# Mutating a nanobody against iron-regulated protein A

The target is iron-regulated protein A (IrpA) from Synechococcus elongatus.

Target sequence: LITNQTIQGFVDQVVVPSYVSVAAGATQLEQALQTYQQAPTAANLEAARQAWRVARDRWEQTECFAFGPADSEGFDGAMDTWPIDRQGLKTAAAQPVEQREDSRKGFHAIEELLFAATEPTLSDRQHLVILATDLTKQAQGLVTRWQQASDQPAYRSVLLSAGSTDSAYPTLNAAGTEIVQGLVDSLSEVASEKIGGPLETQEPDRFESFVSRNTLSDLRNNWTGAWNVYRGQRSDGVAAGSLQQRLQQQHPVIAQQLDQQFATARQALWAIPEPIETNLASPRGKVAVLTAQTAIAAVSDTLERQVLPLVQ

Starting nanobody, numbered sequentially along the chain: EVQLVESGGGLVQPGGSLRLSCAASGFTFSSYAMGWFRQAPGQEREFVALISRSGGSTDYSDSAKGRFTISRDNAKNTVYLQMNSLKPEDTGVYFCAAKRGYRYYPTSASYDYWGQGTQVTVSS

All structures and outcomes here are computed predictions, untested by experiment.

## Trial 1

Should we expect Ser52Tyr + Gly56Thr to change binding? No, the prediction stays equally poor. Both mutations enlarge side chains in the binder's CDR2 loop, but no reliable binding mode emerges with or without them. The starting nanobody remains the template, meaning the best design so far.

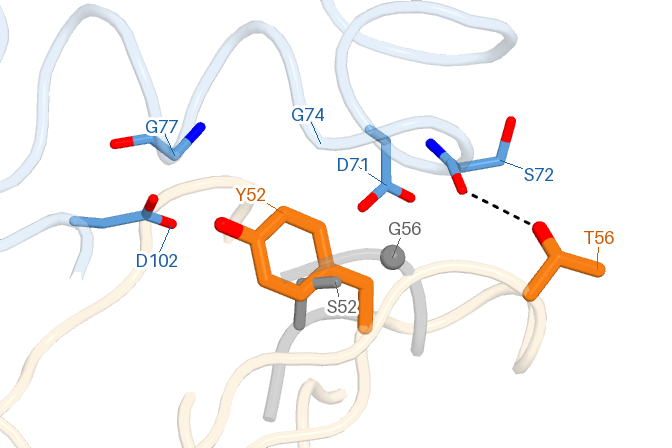
Ser52Tyr + Gly56Thr, with old side chains gray, new ones orange, and target residues, including Asp71 and Ser72, blue. These views use one predicted model apiece and draw its polar contacts as dashes; a bond that most other predictions lack is treated as absent in the text.

## Trial 2

Would swapping the template for the Arg103Ser + Ser108Pro variant improve predicted binding? No, it is a lateral move. Removing a positive charge and adding a rigid proline in CDR3 still leaves the binder without a convincing placement, so neither is kept.

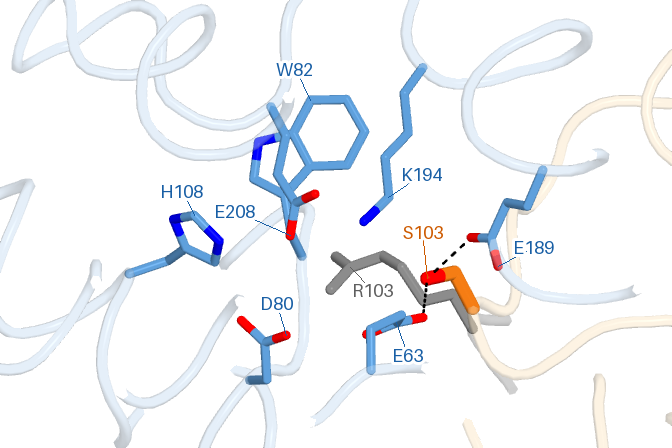
Arg103Ser, with target residues including Asp80, Glu189 and Lys194.

## Trial 3

Will the target be bound less tightly after Ser31Tyr + Arg103His? No, more tightly, according to the prediction.

A credible complex now appears. In CDR1, binder Tyr31 rests against target Gln181. In CDR3, His103 lies against target Glu63 and Glu189 and hydrogen-bonds to Asp80 and Glu189. Tyrosine offers more surface than serine, and histidine can donate hydrogen bonds to acids, so either could contribute. This variant becomes the template.

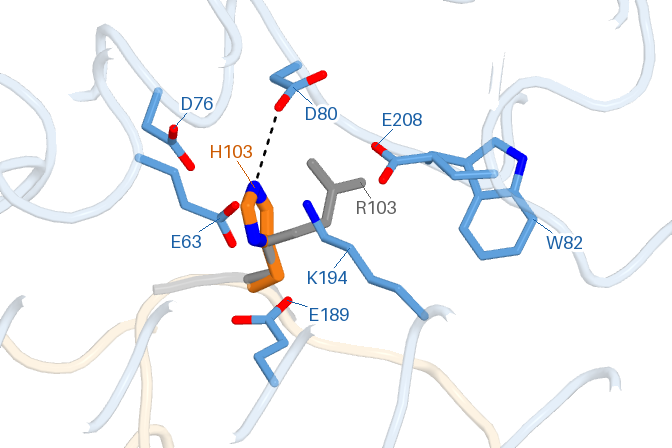
Arg103His, with target residues including Glu63, Asp80 and Glu189.

## Trial 4

Is His103Lys + Ser108Pro better, worse or a tie? A predicted tie.

Binder Lys103 trades histidine's contacts for salt bridges to target Asp80 and Glu208, but sits near the target's positive Arg56 and Lys194, which may offset the attraction. Binder position 108 makes no lasting contact either way. The template stays.

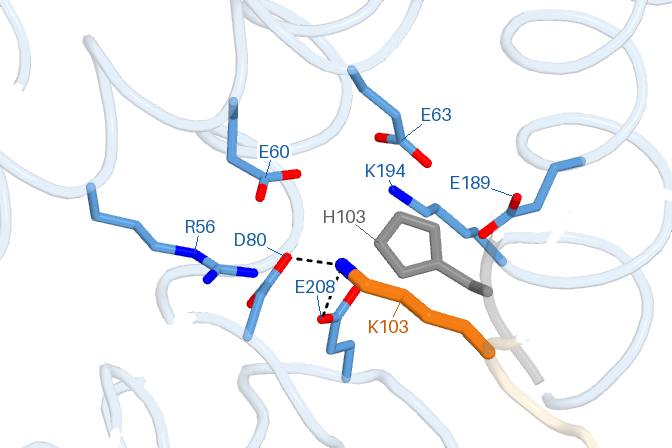
His103Lys, with target residues including Arg56, Asp80, Lys194 and Glu208.

## Trial 5

Given Tyr102Trp + His103Lys + Ser108Pro, would the binder hold on more firmly? No, the modelled hold is probably weaker.

Binder Tyr102 lies against target Ala66 and Phe67 in the template, whereas the variant cannot be placed reliably. Since the other two mutations tie as a pair, suspicion falls on tryptophan, perhaps too bulky here. Nothing is carried forward.

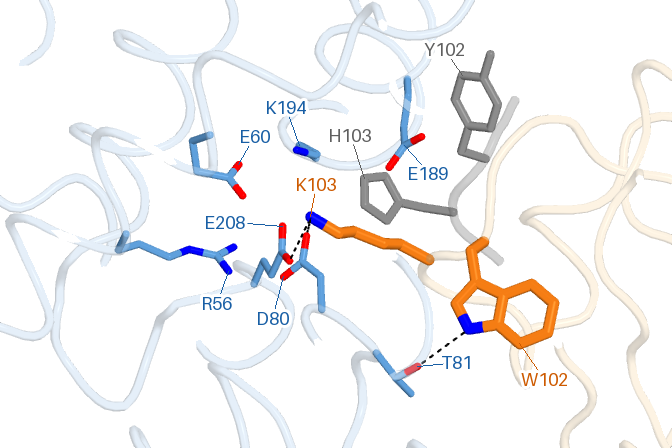
Tyr102Trp + His103Lys, with target residues including Asp80, Thr81 and Glu189.

## Trial 6

Were the binder to carry Tyr31Leu + Tyr102Phe + His103Lys + Tyr105His, how would it fare? It is predicted to be on par with the template.

Binder Leu31 still meets target Gln181, and Phe102 keeps target Ala66 while losing Phe67 and reaching Gly182, among others. Binder Lys103 again finds both opposite and like charges. His105 in CDR3 stays against target Trp82 but moves its hydrogen bond from Glu189 to Glu193. Gains and losses may cancel, and the template stays.

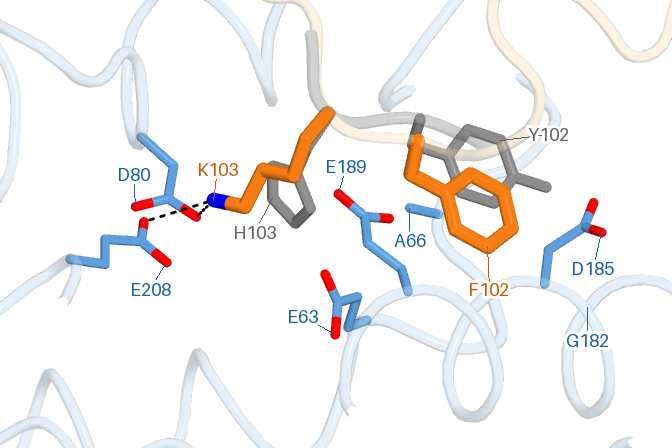
Tyr102Phe + His103Lys, with target residues including Ala66, Asp80 and Glu189.

## Trial 7

Should we expect Thr28Ile + Ser54Tyr + His103Lys + Ser108Pro to leave binding intact or change it? The prediction is a change for the better.

In CDR2, Tyr54 gives up serine's side-chain hydrogen bonds but lies against target Asp71 and Ser72. Its backbone still bonds to Asp71, now joined by those of binder Arg53 and Gly56. Binder Lys103 bridges to target Asp80 and Glu208 without like charges close by. Binder Ile28 and Pro108 make no stable contact.

Given the tie in trial 4, the gain seems to need a mutation at 28 or 54. All four enter the template.

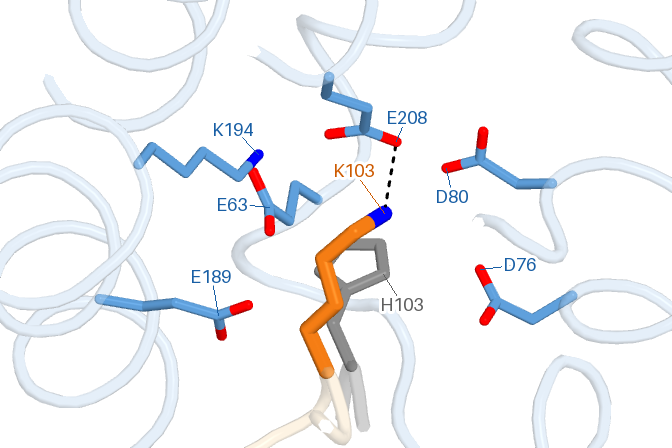
His103Lys, with target residues including Asp80, Glu189 and Glu208.

## Trial 8

Would adopting Gly56Glu + Lys99Arg + Tyr102Ile + Tyr104Gln improve on the template? No, it is a large predicted setback.

The variant has no dependable binding mode. In the template, binder Gly56 bonds to target Asp71, Lys99 touches target Glu193, Tyr102 nestles against target Cys64, Ala66, Phe67 and Gly182, and Tyr104 grazes target Thr81. Putting an acid near Asp71 or losing the ring at 102 could hurt, but neither is isolated. All four are discarded.

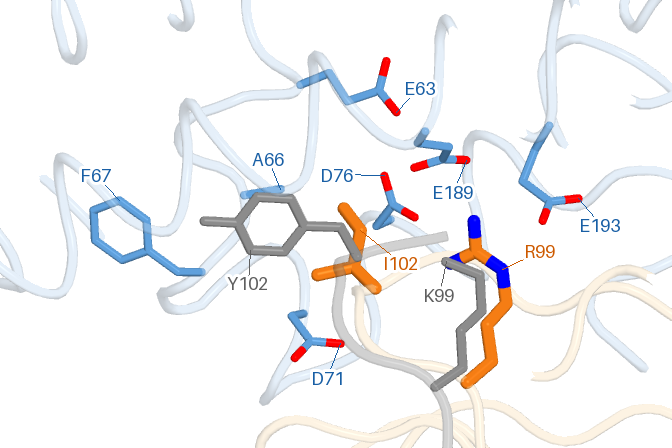
Lys99Arg + Tyr102Ile, with target residues including Ala66, Phe67 and Glu193.

## Trial 9

Will the target be held less tightly after Ile28Thr + Ser30Asp + Tyr54Arg + Thr107Tyr? No, predicted binding is far tighter.

Binder Arg54 keeps tyrosine's contacts and adds a salt bridge to target Glu178. Tyr107 in CDR3 reaches target Arg206, where threonine had no steady partner. Binder Arg53 and Lys99 gain bridges to target Asp185 and Glu189, respectively, while CDR1 positions 28 and 30 stay unengaged. Better charge pairing and added aromatic contact may both help. This becomes the template.

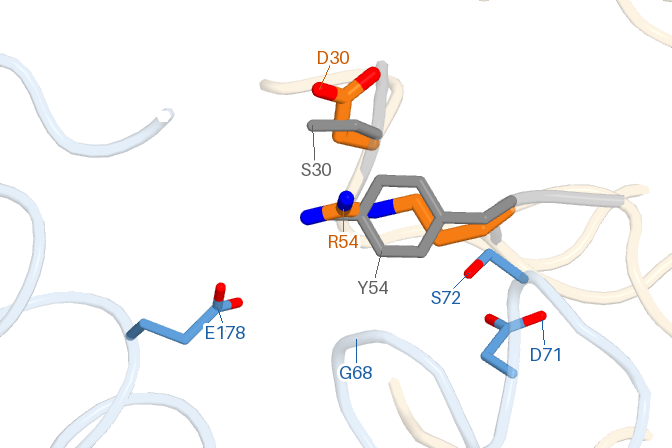
Ser30Asp + Tyr54Arg, with target residues including Asp71, Ser72 and Glu178.

## Trial 10

Does Arg54Tyr + Thr58Lys rate as better, worse or a tie? Better, by prediction.

Binder Tyr54 keeps the contacts with target Asp71 and Ser72 but loses the Glu178 bridge, and Lys58 in CDR2 finds no regular partner. Binder Lys103 switches a bridge from target Glu208 to Asp76, while binder Arg53 loses its bridge to Asp185. These contacts do not readily explain the gain. Both mutations join the template.

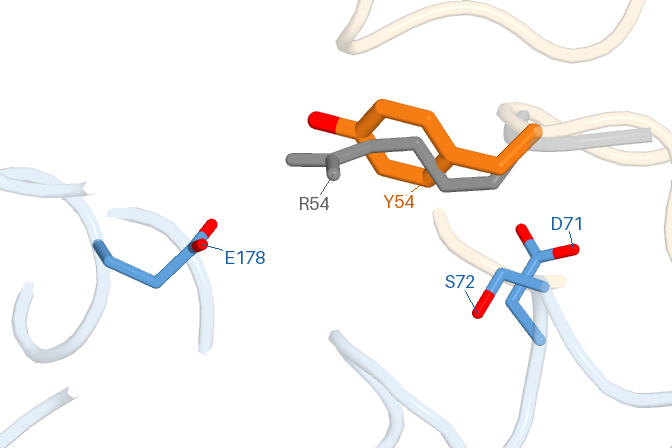
Arg54Tyr, with target Asp71, Ser72 and Glu178.

## Trial 11

With Tyr54Ser, would the binder grip more firmly? No, the modelled grip is about the same.

Serine restores side-chain hydrogen bonds to target Asp71 and Ser72, while binder Arg53 and Gly56 lose their backbone bonds to Asp71. The two arrangements appear comparable. The template keeps Tyr54.

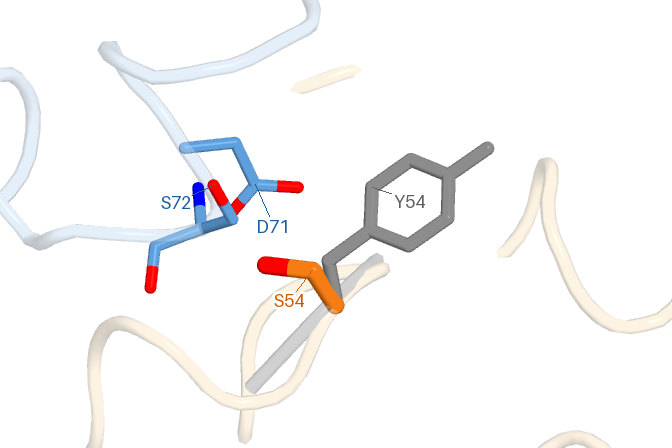
Tyr54Ser, with target Asp71 and Ser72.

## Trial 12

How would a binder carrying Ala109Ser + Tyr113His fare? It is expected to match the template. Neither CDR3 position consistently touches the target before or after, which may explain the tie. Neither mutation is kept.

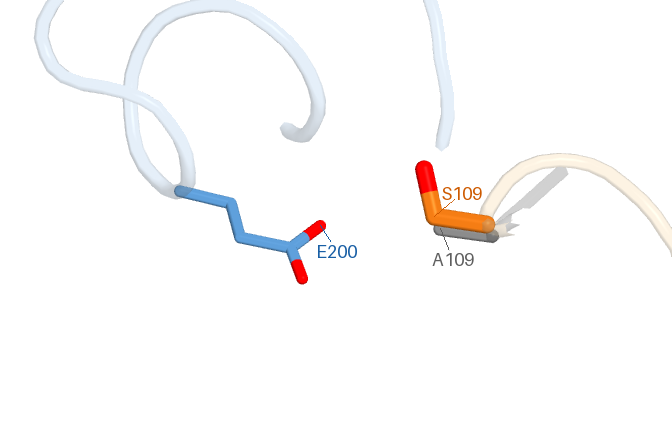
Ala109Ser, with target Glu200.

## Trial 13

Should we expect Tyr31Trp + Lys58Thr to change binding? No, predicted binding is essentially intact.

Binder Trp31 extends the contact with target Gln181 to Thr177 and Glu178 on the same helix, while binder position 58 remains unengaged. The larger ring brings no evident advantage, and the template stays.

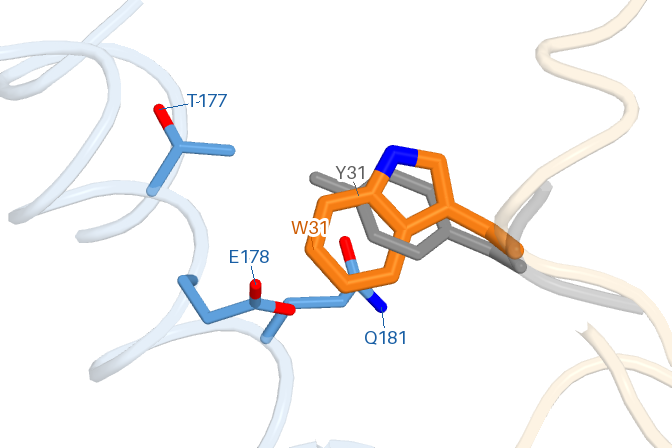
Tyr31Trp, with target Thr177, Glu178 and Gln181.

## Trial 14

Would switching to Lys58Thr + Tyr104Trp improve the binder? No, it is a predicted sideways step.

Binder Trp104 settles against target Gly77, whereas tyrosine only brushes Thr81 and Trp82. Binder Thr58 just reaches target Asp102. These contacts seem peripheral, and the template is unchanged.

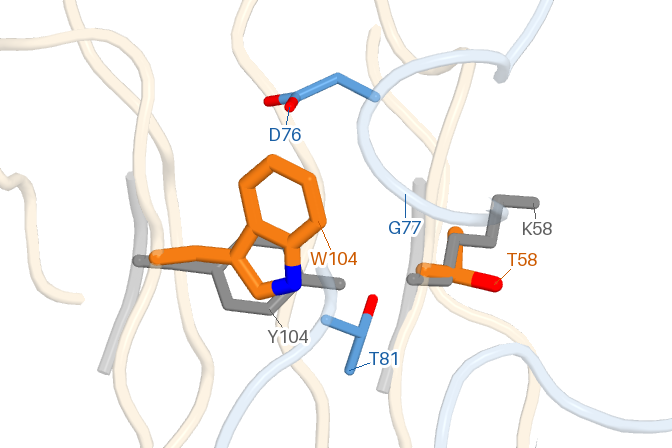
Lys58Thr + Tyr104Trp, with target Asp76, Gly77 and Thr81.

## What the predictions favor

The best design comes from trial 10 and is predicted to bind far better than the start, with a confidently modelled interface. It carries Ser30Asp + Ser31Tyr + Ser54Tyr + Thr58Lys + Arg103Lys + Thr107Tyr + Ser108Pro.

Final sequence: EVQLVESGGGLVQPGGSLRLSCAASGFTFDYYAMGWFRQAPGQEREFVALISRYGGSKDYSDSAKGRFTISRDNAKNTVYLQMNSLKPEDTGVYFCAAKRGYKYYPYPASYDYWGQGTQVTVSS

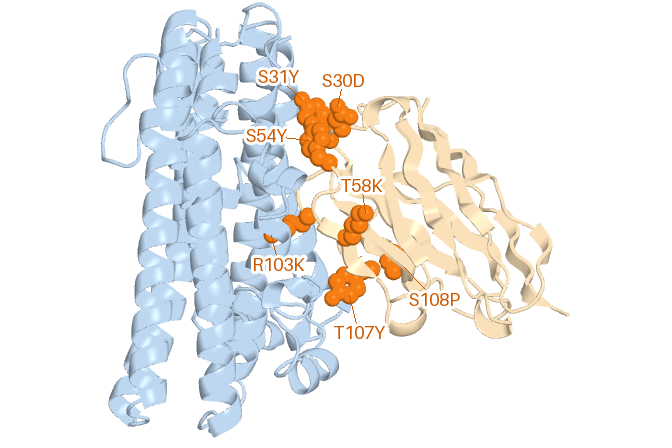
The final complex, with the target pale blue, the binder pale orange and side chains that differ from the start as orange spheres.

Against this acidic site, the predictions favor well-placed positive side chains. Binder Arg53 pairs with target Glu178, Lys99 with Glu189, Arg100 with Asp185 and Glu304, and Lys103 with Asp76 and Asp80. Charge alone seems insufficient: the poor starting design already has Arg103, and histidine also serves there.

They also favor aromatic contacts from CDR3, with binder Tyr102 against target Ala66 and Phe67, Tyr105 against Trp82, and Tyr107 against Arg206. The CDR2 backbone supplies hydrogen bonds to target Asp71. Binder position 54 accepts serine, tyrosine or arginine, and position 31 reaches target Gln181 with tyrosine, leucine or tryptophan.

The predictions argue against tryptophan at binder position 102, tentatively, and strongly against the combination Gly56Glu + Lys99Arg + Tyr102Ile + Tyr104Gln. They favor keeping glycine at 56 and a tyrosine-sized ring at 102.